# Interface mutations in a minibinder against a TIGR00725 family protein

The target was a TIGR00725 family protein, or possibly one domain of it, and the binder was a 68-residue minibinder.

Target sequence: MQIAIVGAGECSPEEYEAAETAGYLIAGNHETLVCGGLGGVMEAACRGAKEAGGTTVGILPGTGGENPYLDVVIRSNLGHARNALVVGSADAVIAIGGKFGTLSEIALALKMKKAVFGVGTWKIEGVFPCATPEEAVLMAVRASRLSR

Starting binder sequence: GLNGADREFFAGGDEPAMALYLLTFEVYSEQFEEEHGHPMTPEDEAAAKAELRELMRFMKRLRRASQQ

The site was a largely hydrophobic surface. Target helices supplied Ala81, Ala84, Leu85, Gly88 and Met112, strands supplied Val57, Ile59, Val72 and Ile74, and loops added Ser76, Leu78 and the acidic Asp91. The binder faced it with its second and third helices.

All structures and binding changes described here were predicted by computation, not observed experimentally. Each mutant was made from, and compared with, the best design up to that point, called the working design.

## 1. Position 55

Mutating binder Leu55 to Ile raised predicted affinity sharply. In helix 3, leucine had touched target Ile74, Ser76 and Leu85, whereas isoleucine lay against Ser76 and Leu78. Binder Met59 also gained contact with target Ser89, and binder Arg63 a hydrogen bond to target Gln2. The β-branched side chain may have seated the helix better, and it was carried forward.

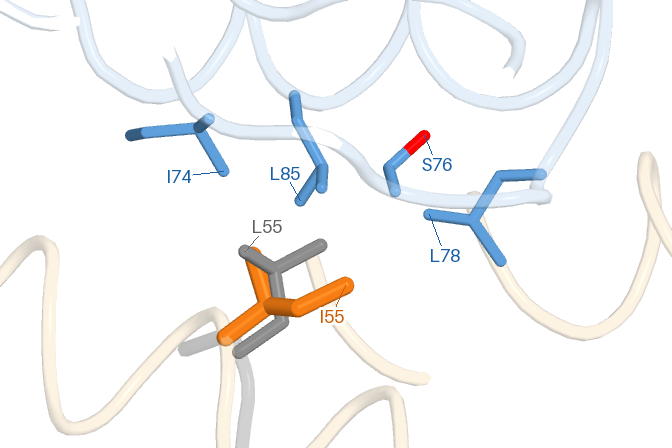
Binder Leu55 (gray) to Ile (orange), with target Ile74, Ser76, Leu78 and Leu85 in blue. Dashes in these pictures mark polar contacts in a single prediction; the text counts only contacts that most of the models share.

## 2. Positions 20 and 23

Binder Leu20 to Phe with Leu23 to Glu was strongly disfavored by the calculation. In helix 2, Leu20 had covered target Ala84, Leu85, Gly88 and Met112, and Leu23 had met target Leu108, Lys111 and Met112. The mutant could not be placed reliably. Aromatic bulk, a partly buried charge, or both may have been responsible.

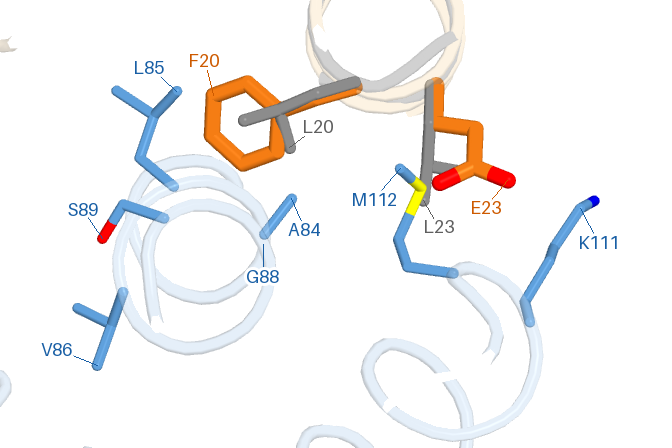
Binder Leu20 to Phe and Leu23 to Glu, overlaid on the earlier pose, with target Ala84, Gly88, Lys111 and Met112.

## 3. Positions 23 and 52

Predicted binding was greatly reduced by binder Leu23 to Val with Leu52 to Gln. No dependable complex emerged. Valine may have been too short to reach target Leu108 and Met112, while glutamine put a polar amide where Leu52, in helix 3, had rested on target Leu85.

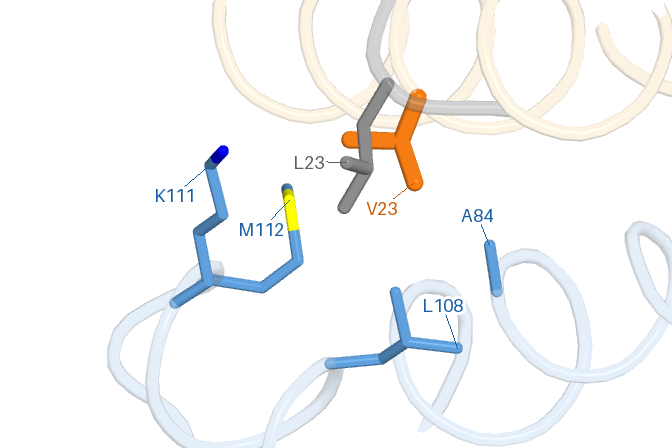
Binder Leu23 to Val, overlaid on the earlier pose, with target Leu108, Lys111 and Met112.

## 4. Positions 20 and 58

The mutant combining binder Leu20 to Ile and Phe58 to Glu badly underperformed in silico. Its orientation was uncertain. Phe58, in helix 3, had covered target Val72 and Ile74, unlikely partners for a carboxylate, although branching at binder position 20 could also have spoiled the fit near target Gly88.

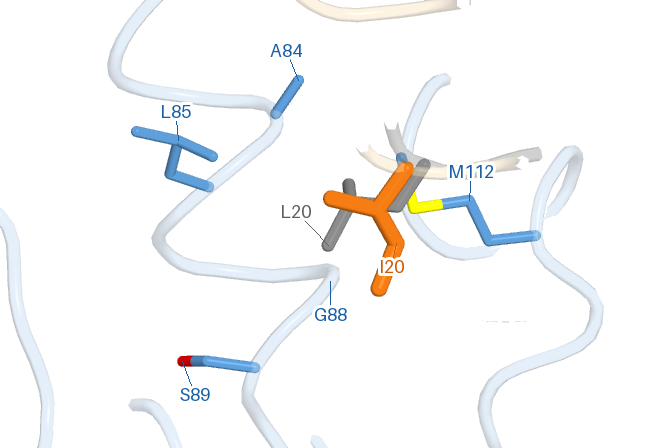
Binder Leu20 to Ile, with target Ala84, Leu85, Gly88 and Met112.

## 5. Position 55

With binder Ile55 mutated to Arg, the modelled interaction became much weaker. Isoleucine had fitted against target Ser76 and Leu78, but the mutant had no well-defined binding mode. A long, charged side chain was probably hard to accommodate there.

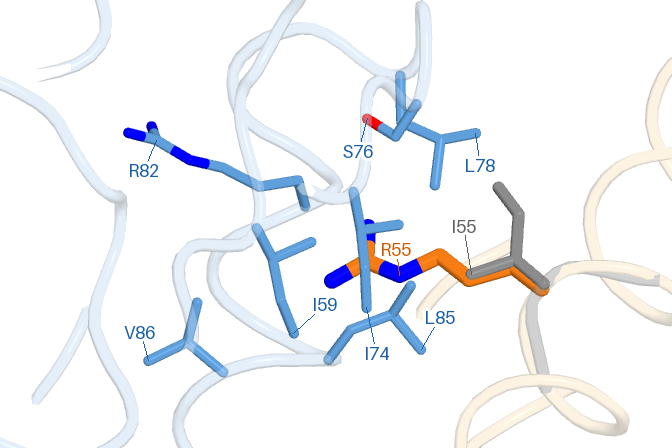
Binder Ile55 to Arg, overlaid on the earlier pose, with target Ile74, Ser76, Leu78 and Arg82.

## 6. Position 55

Binder Ile55 to Gln caused a steep fall in predicted affinity. The complex was too uncertain to show what replaced the contacts with target Ser76 and Leu78. Since glutamine is neutral, the position appeared to need a nonpolar side chain, beyond simply an uncharged one.

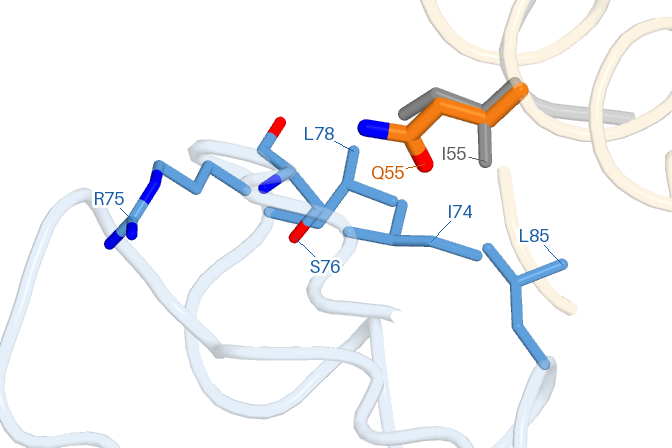
Binder Ile55 to Gln, overlaid on the earlier pose, with target Ile74, Ser76 and Leu78.

## 7. Positions 27 and 59

Binder Val27 to Leu with Met59 to Leu improved predicted binding, and both entered the working design. Position 27, in helix 2, still touched target Ala81. Position 59, in helix 3, kept target Ile59 and exchanged Leu85 and Ser89 for Ile74. Binder Leu23, Thr24 and Tyr28 lost contact with target Leu108, Ala84 and Ala81, respectively. The contacts did not readily explain the gain, and neither mutation could be credited alone.

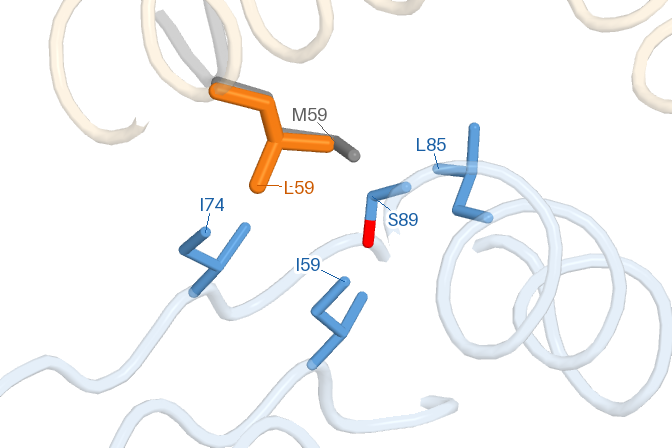
Binder Met59 to Leu, with target Ile59, Ile74, Leu85 and Ser89.

## 8. Positions 24 and 58

Binder Thr24 to Tyr with Phe58 to Leu was heavily disfavored by the calculation. No reliable arrangement was found. Tyrosine may have crowded target Ala81 and Leu85, where the small helix 2 threonine had sat, and leucine may have fitted target Val72 and Ile74 less well.

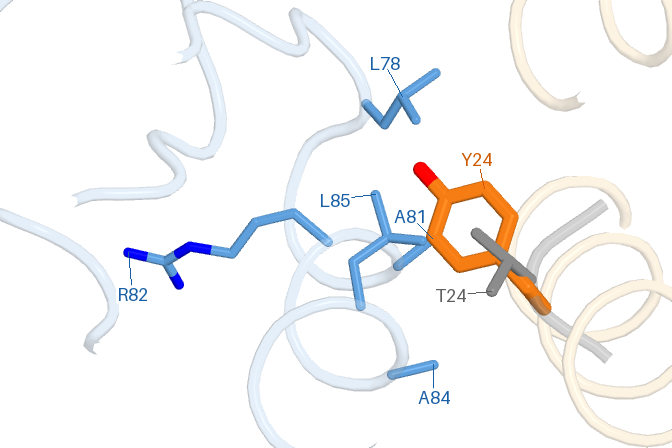
Binder Thr24 to Tyr, with target Leu78, Ala81 and Leu85.

## 9. Position 24

When binder Thr24 became Trp, predicted affinity fell sharply. The binder's placement was unresolved. Threonine had lain against the target helix bearing Ala81 and Leu85, which probably left no room for an indole ring. The same crowding could have affected the preceding tyrosine mutant.

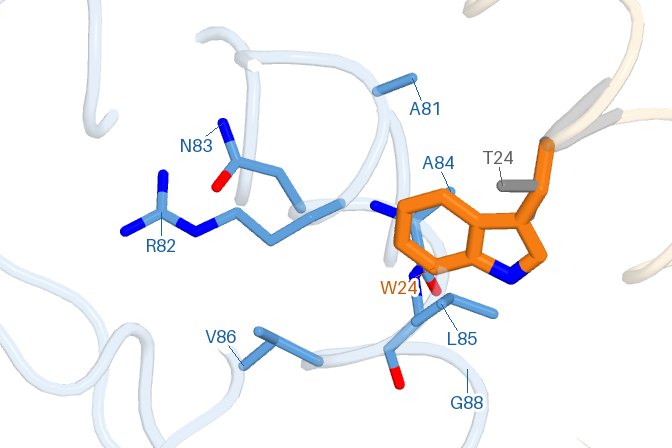
Binder Thr24 to Trp, overlaid on the earlier pose, with target Ala81, Ala84 and Leu85.

## 10. Positions 31 and 52

Together, binder Gln31 to Tyr and Leu52 to Glu made the modelled interaction far weaker. The resulting geometry was unreliable. Gln31, in helix 2, had touched target Gly79 and hydrogen-bonded to the backbone of Leu78 and His80, an arrangement tyrosine would struggle to reproduce. Glutamate beside target Leu85 offered another plausible cause.

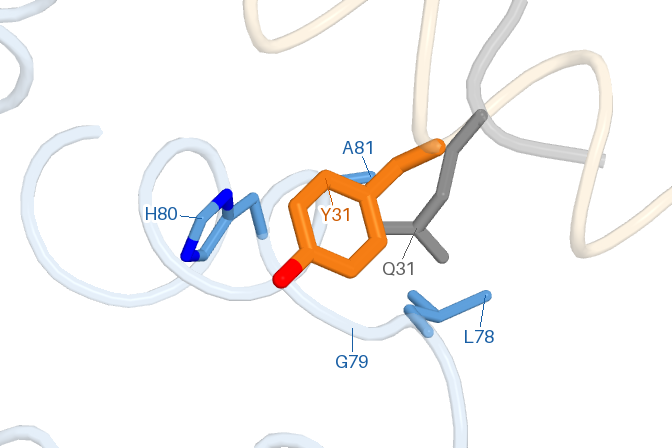
Binder Gln31 to Tyr, with target Leu78, Gly79 and His80.

## 11. Position 62

Binder Leu62 to Asn reduced predicted binding. The leucine, late in helix 3, had packed against target Val57 and Val72, which asparagine only grazed. The shorter, polar side chain presumably gave up hydrophobic contact with these strands.

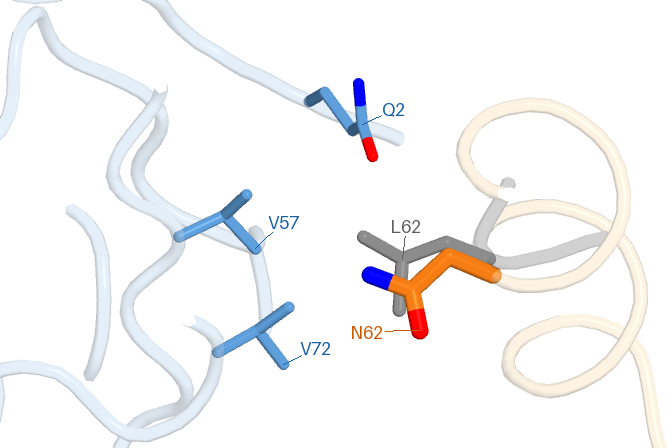
Binder Leu62 to Asn, with target Gln2, Val57 and Val72.

## 12. Position 52

The binder Leu52 to Phe mutant underperformed in silico by a wide margin. The ring kept target Leu85 and added Leu78, and binder Ser66 gained hydrogen bonds to target Met1 and Gln2, while binder Leu59 lost target Ile59. The ring may have displaced helix 3, but the contacts did not account for so large a loss.

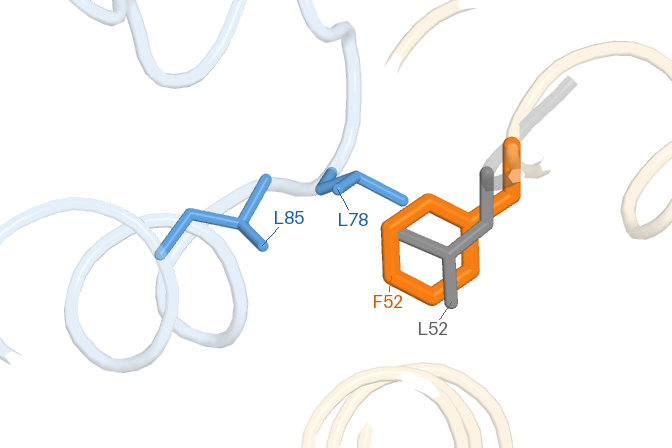
Binder Leu52 to Phe, with target Leu78 and Leu85.

## 13. Positions 59 and 63

Binder Leu59 to Phe with Arg63 to Glu lowered predicted affinity drastically. No convincing complex was obtained. Arg63, in helix 3, had formed a salt bridge with target Asp91 and a hydrogen bond to the Ser89 backbone. Glutamate could have repelled Asp91, and phenylalanine could have overfilled leucine's place against target Ile59 and Ile74.

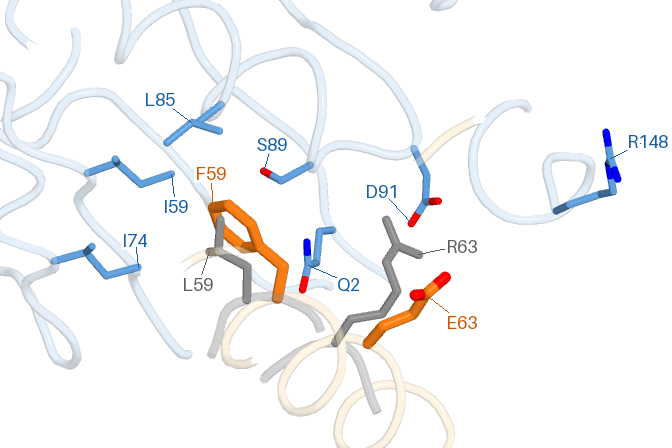
Binder Leu59 to Phe and Arg63 to Glu, with target Ile59, Ile74, Ser89 and Asp91.

## 14. Position 20

Binder Leu20 to Gln left predicted binding essentially unchanged. Glutamine preserved packing with target Leu85, Gly88 and Met112 and hydrogen-bonded to the backbone of Ala84 and Leu85, while binder Arg63 gained contact with target Gln2. The new bonds may have offset the cost of burying an amide. The working design kept leucine.

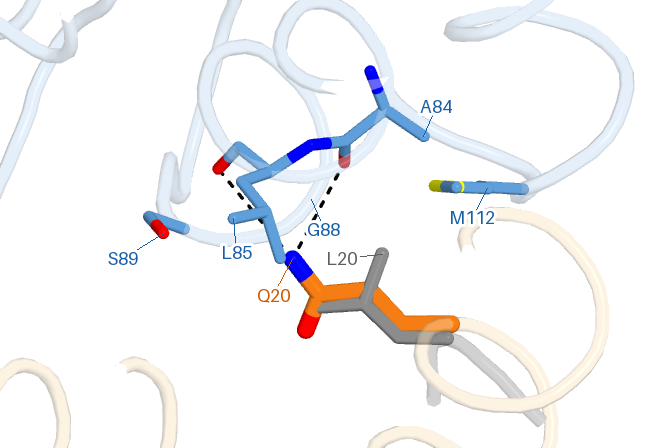
Binder Leu20 to Gln, with target Ala84, Leu85, Gly88 and Met112.

## 15. Position 63

Shortening binder Arg63 to Ala greatly weakened the modelled interaction. Alanine only brushed target Gln2, and both the salt bridge to Asp91 and the hydrogen bond to Ser89 disappeared. These polar links therefore seemed to be an important anchor for helix 3.

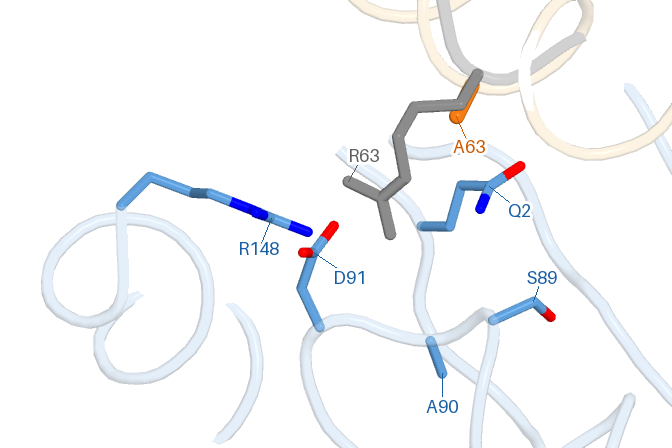
Binder Arg63 to Ala, with target Gln2, Ser89 and Asp91.

## 16. Positions 20 and 55

Pairing binder Leu20 to Glu with Ile55 to Phe severely reduced predicted binding. The mutant's position on the target was ill defined. Glutamate would have brought charge to the nonpolar patch around target Leu85 and Met112, and phenylalanine may have been too large for isoleucine's place beside target Ile74 and Ser76.

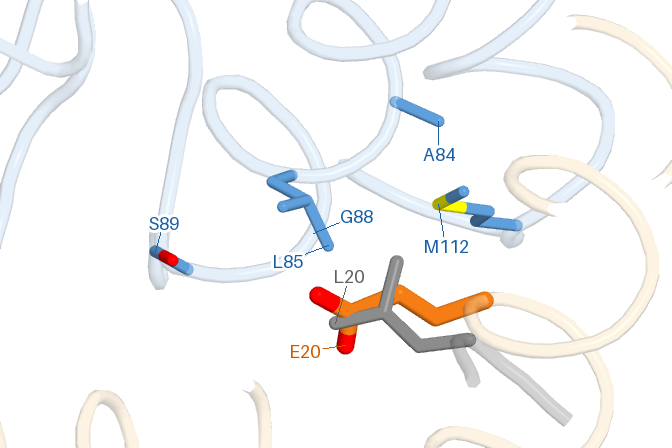
Binder Leu20 to Glu, with target Ala84, Leu85, Gly88 and Met112.

## 17. Position 58

The binder Phe58 to Ile mutant outperformed the working design in silico and replaced it. Isoleucine retained target Ile74 but lost Val72. Binder Leu59 now reached target Ser89, and binder Ser66 hydrogen-bonded to the backbone of target Met1, suggesting that the compact side chain let helix 3 settle more favorably.

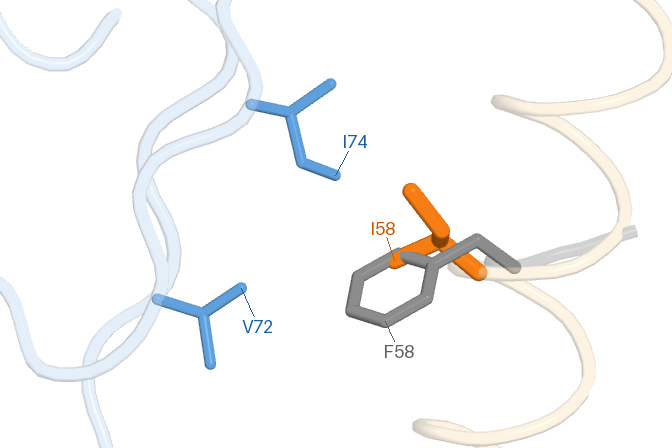
Binder Phe58 to Ile, with target Val72 and Ile74.

## 18. Positions 52 and 62

With binder Leu52 to Arg and Leu62 to Phe, predicted affinity dropped steeply. The mutant could not be positioned with confidence. Arginine replaced a nonpolar partner of target Leu85 with a charged one, and phenylalanine added bulk where leucine had met target Val57 and Val72. Either could have caused the loss.

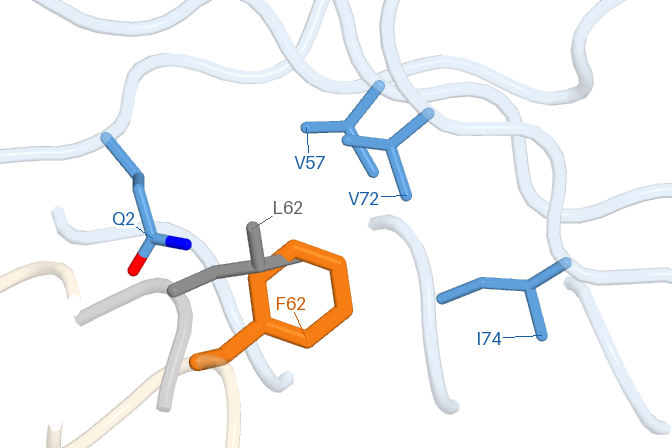
Binder Leu62 to Phe, overlaid on the earlier pose, with target Val57, Val72 and Ile74.

## 19. Positions 51 and 60

Binder Glu51 to Asn with Lys60 to Met was favored by the calculation, and both were retained. Neither original helix 3 residue had touched the target consistently, nor did Met60, but Asn51 hydrogen-bonded to the backbone of target Ser76. Binder Thr24 and Ile55 also regained target Ala81 and Leu78, respectively. The new bond was a plausible contributor, although neither mutation was tested alone.

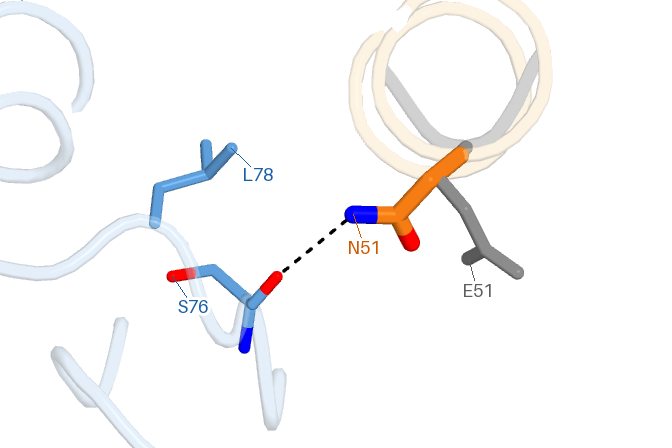
Binder Glu51 to Asn, with target Ser76 and Leu78.

## The final design and the target's preferences

Mutant 19 was the best design overall, with predicted binding far stronger than at the start. It carried Val27 to Leu, Glu51 to Asn, Leu55 to Ile, Phe58 to Ile, Met59 to Leu and Lys60 to Met, and its interface was modelled with confidence.

Final binder sequence: GLNGADREFFAGGDEPAMALYLLTFELYSEQFEEEHGHPMTPEDEAAAKANLREIMRILMRLRRASQQ

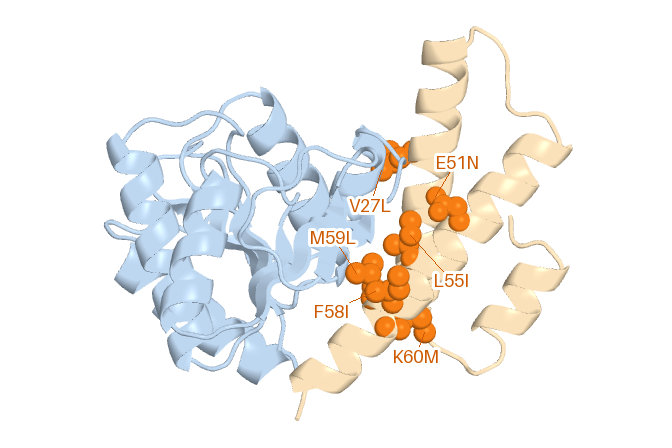
The final complex, with the target pale blue, the binder pale orange and side chains differing from the start as orange spheres.

The predictions favored an aliphatic face on binder helix 3: Leu52 against target Leu85, Ile55 and Ile58 around target Ile74, Leu59 against target Ile59, and Leu62 over target Val57 and Val72. Shape mattered, since isoleucine was preferred to leucine at 55 and to phenylalanine at 58. On helix 2, the favored design placed Leu20, Leu23, a small Thr24 and Leu27 against the target helices, and Tyr28 on target Leu78. Glutamine was an acceptable alternative at binder position 20.

Around this core, the predictions favored polar side chains with specific partners. The clearest was binder Arg63, paired with target Asp91 and Ser89. Binder Gln31, Asn51 and Ser66 bonded to the target backbone, though their separate contributions were untested.

The calculation disfavored tryptophan at binder position 24, phenylalanine at 52, arginine or glutamine at 55, asparagine at 62 and alanine at 63. Charges at 20, 23, 52 and 58 appeared only in disfavored double mutants, so the case against each was weaker. Overall, the predictions favored closely fitting, medium-sized nonpolar side chains, bordered by backbone hydrogen bonds and a salt bridge, over added aromatic bulk or buried charge.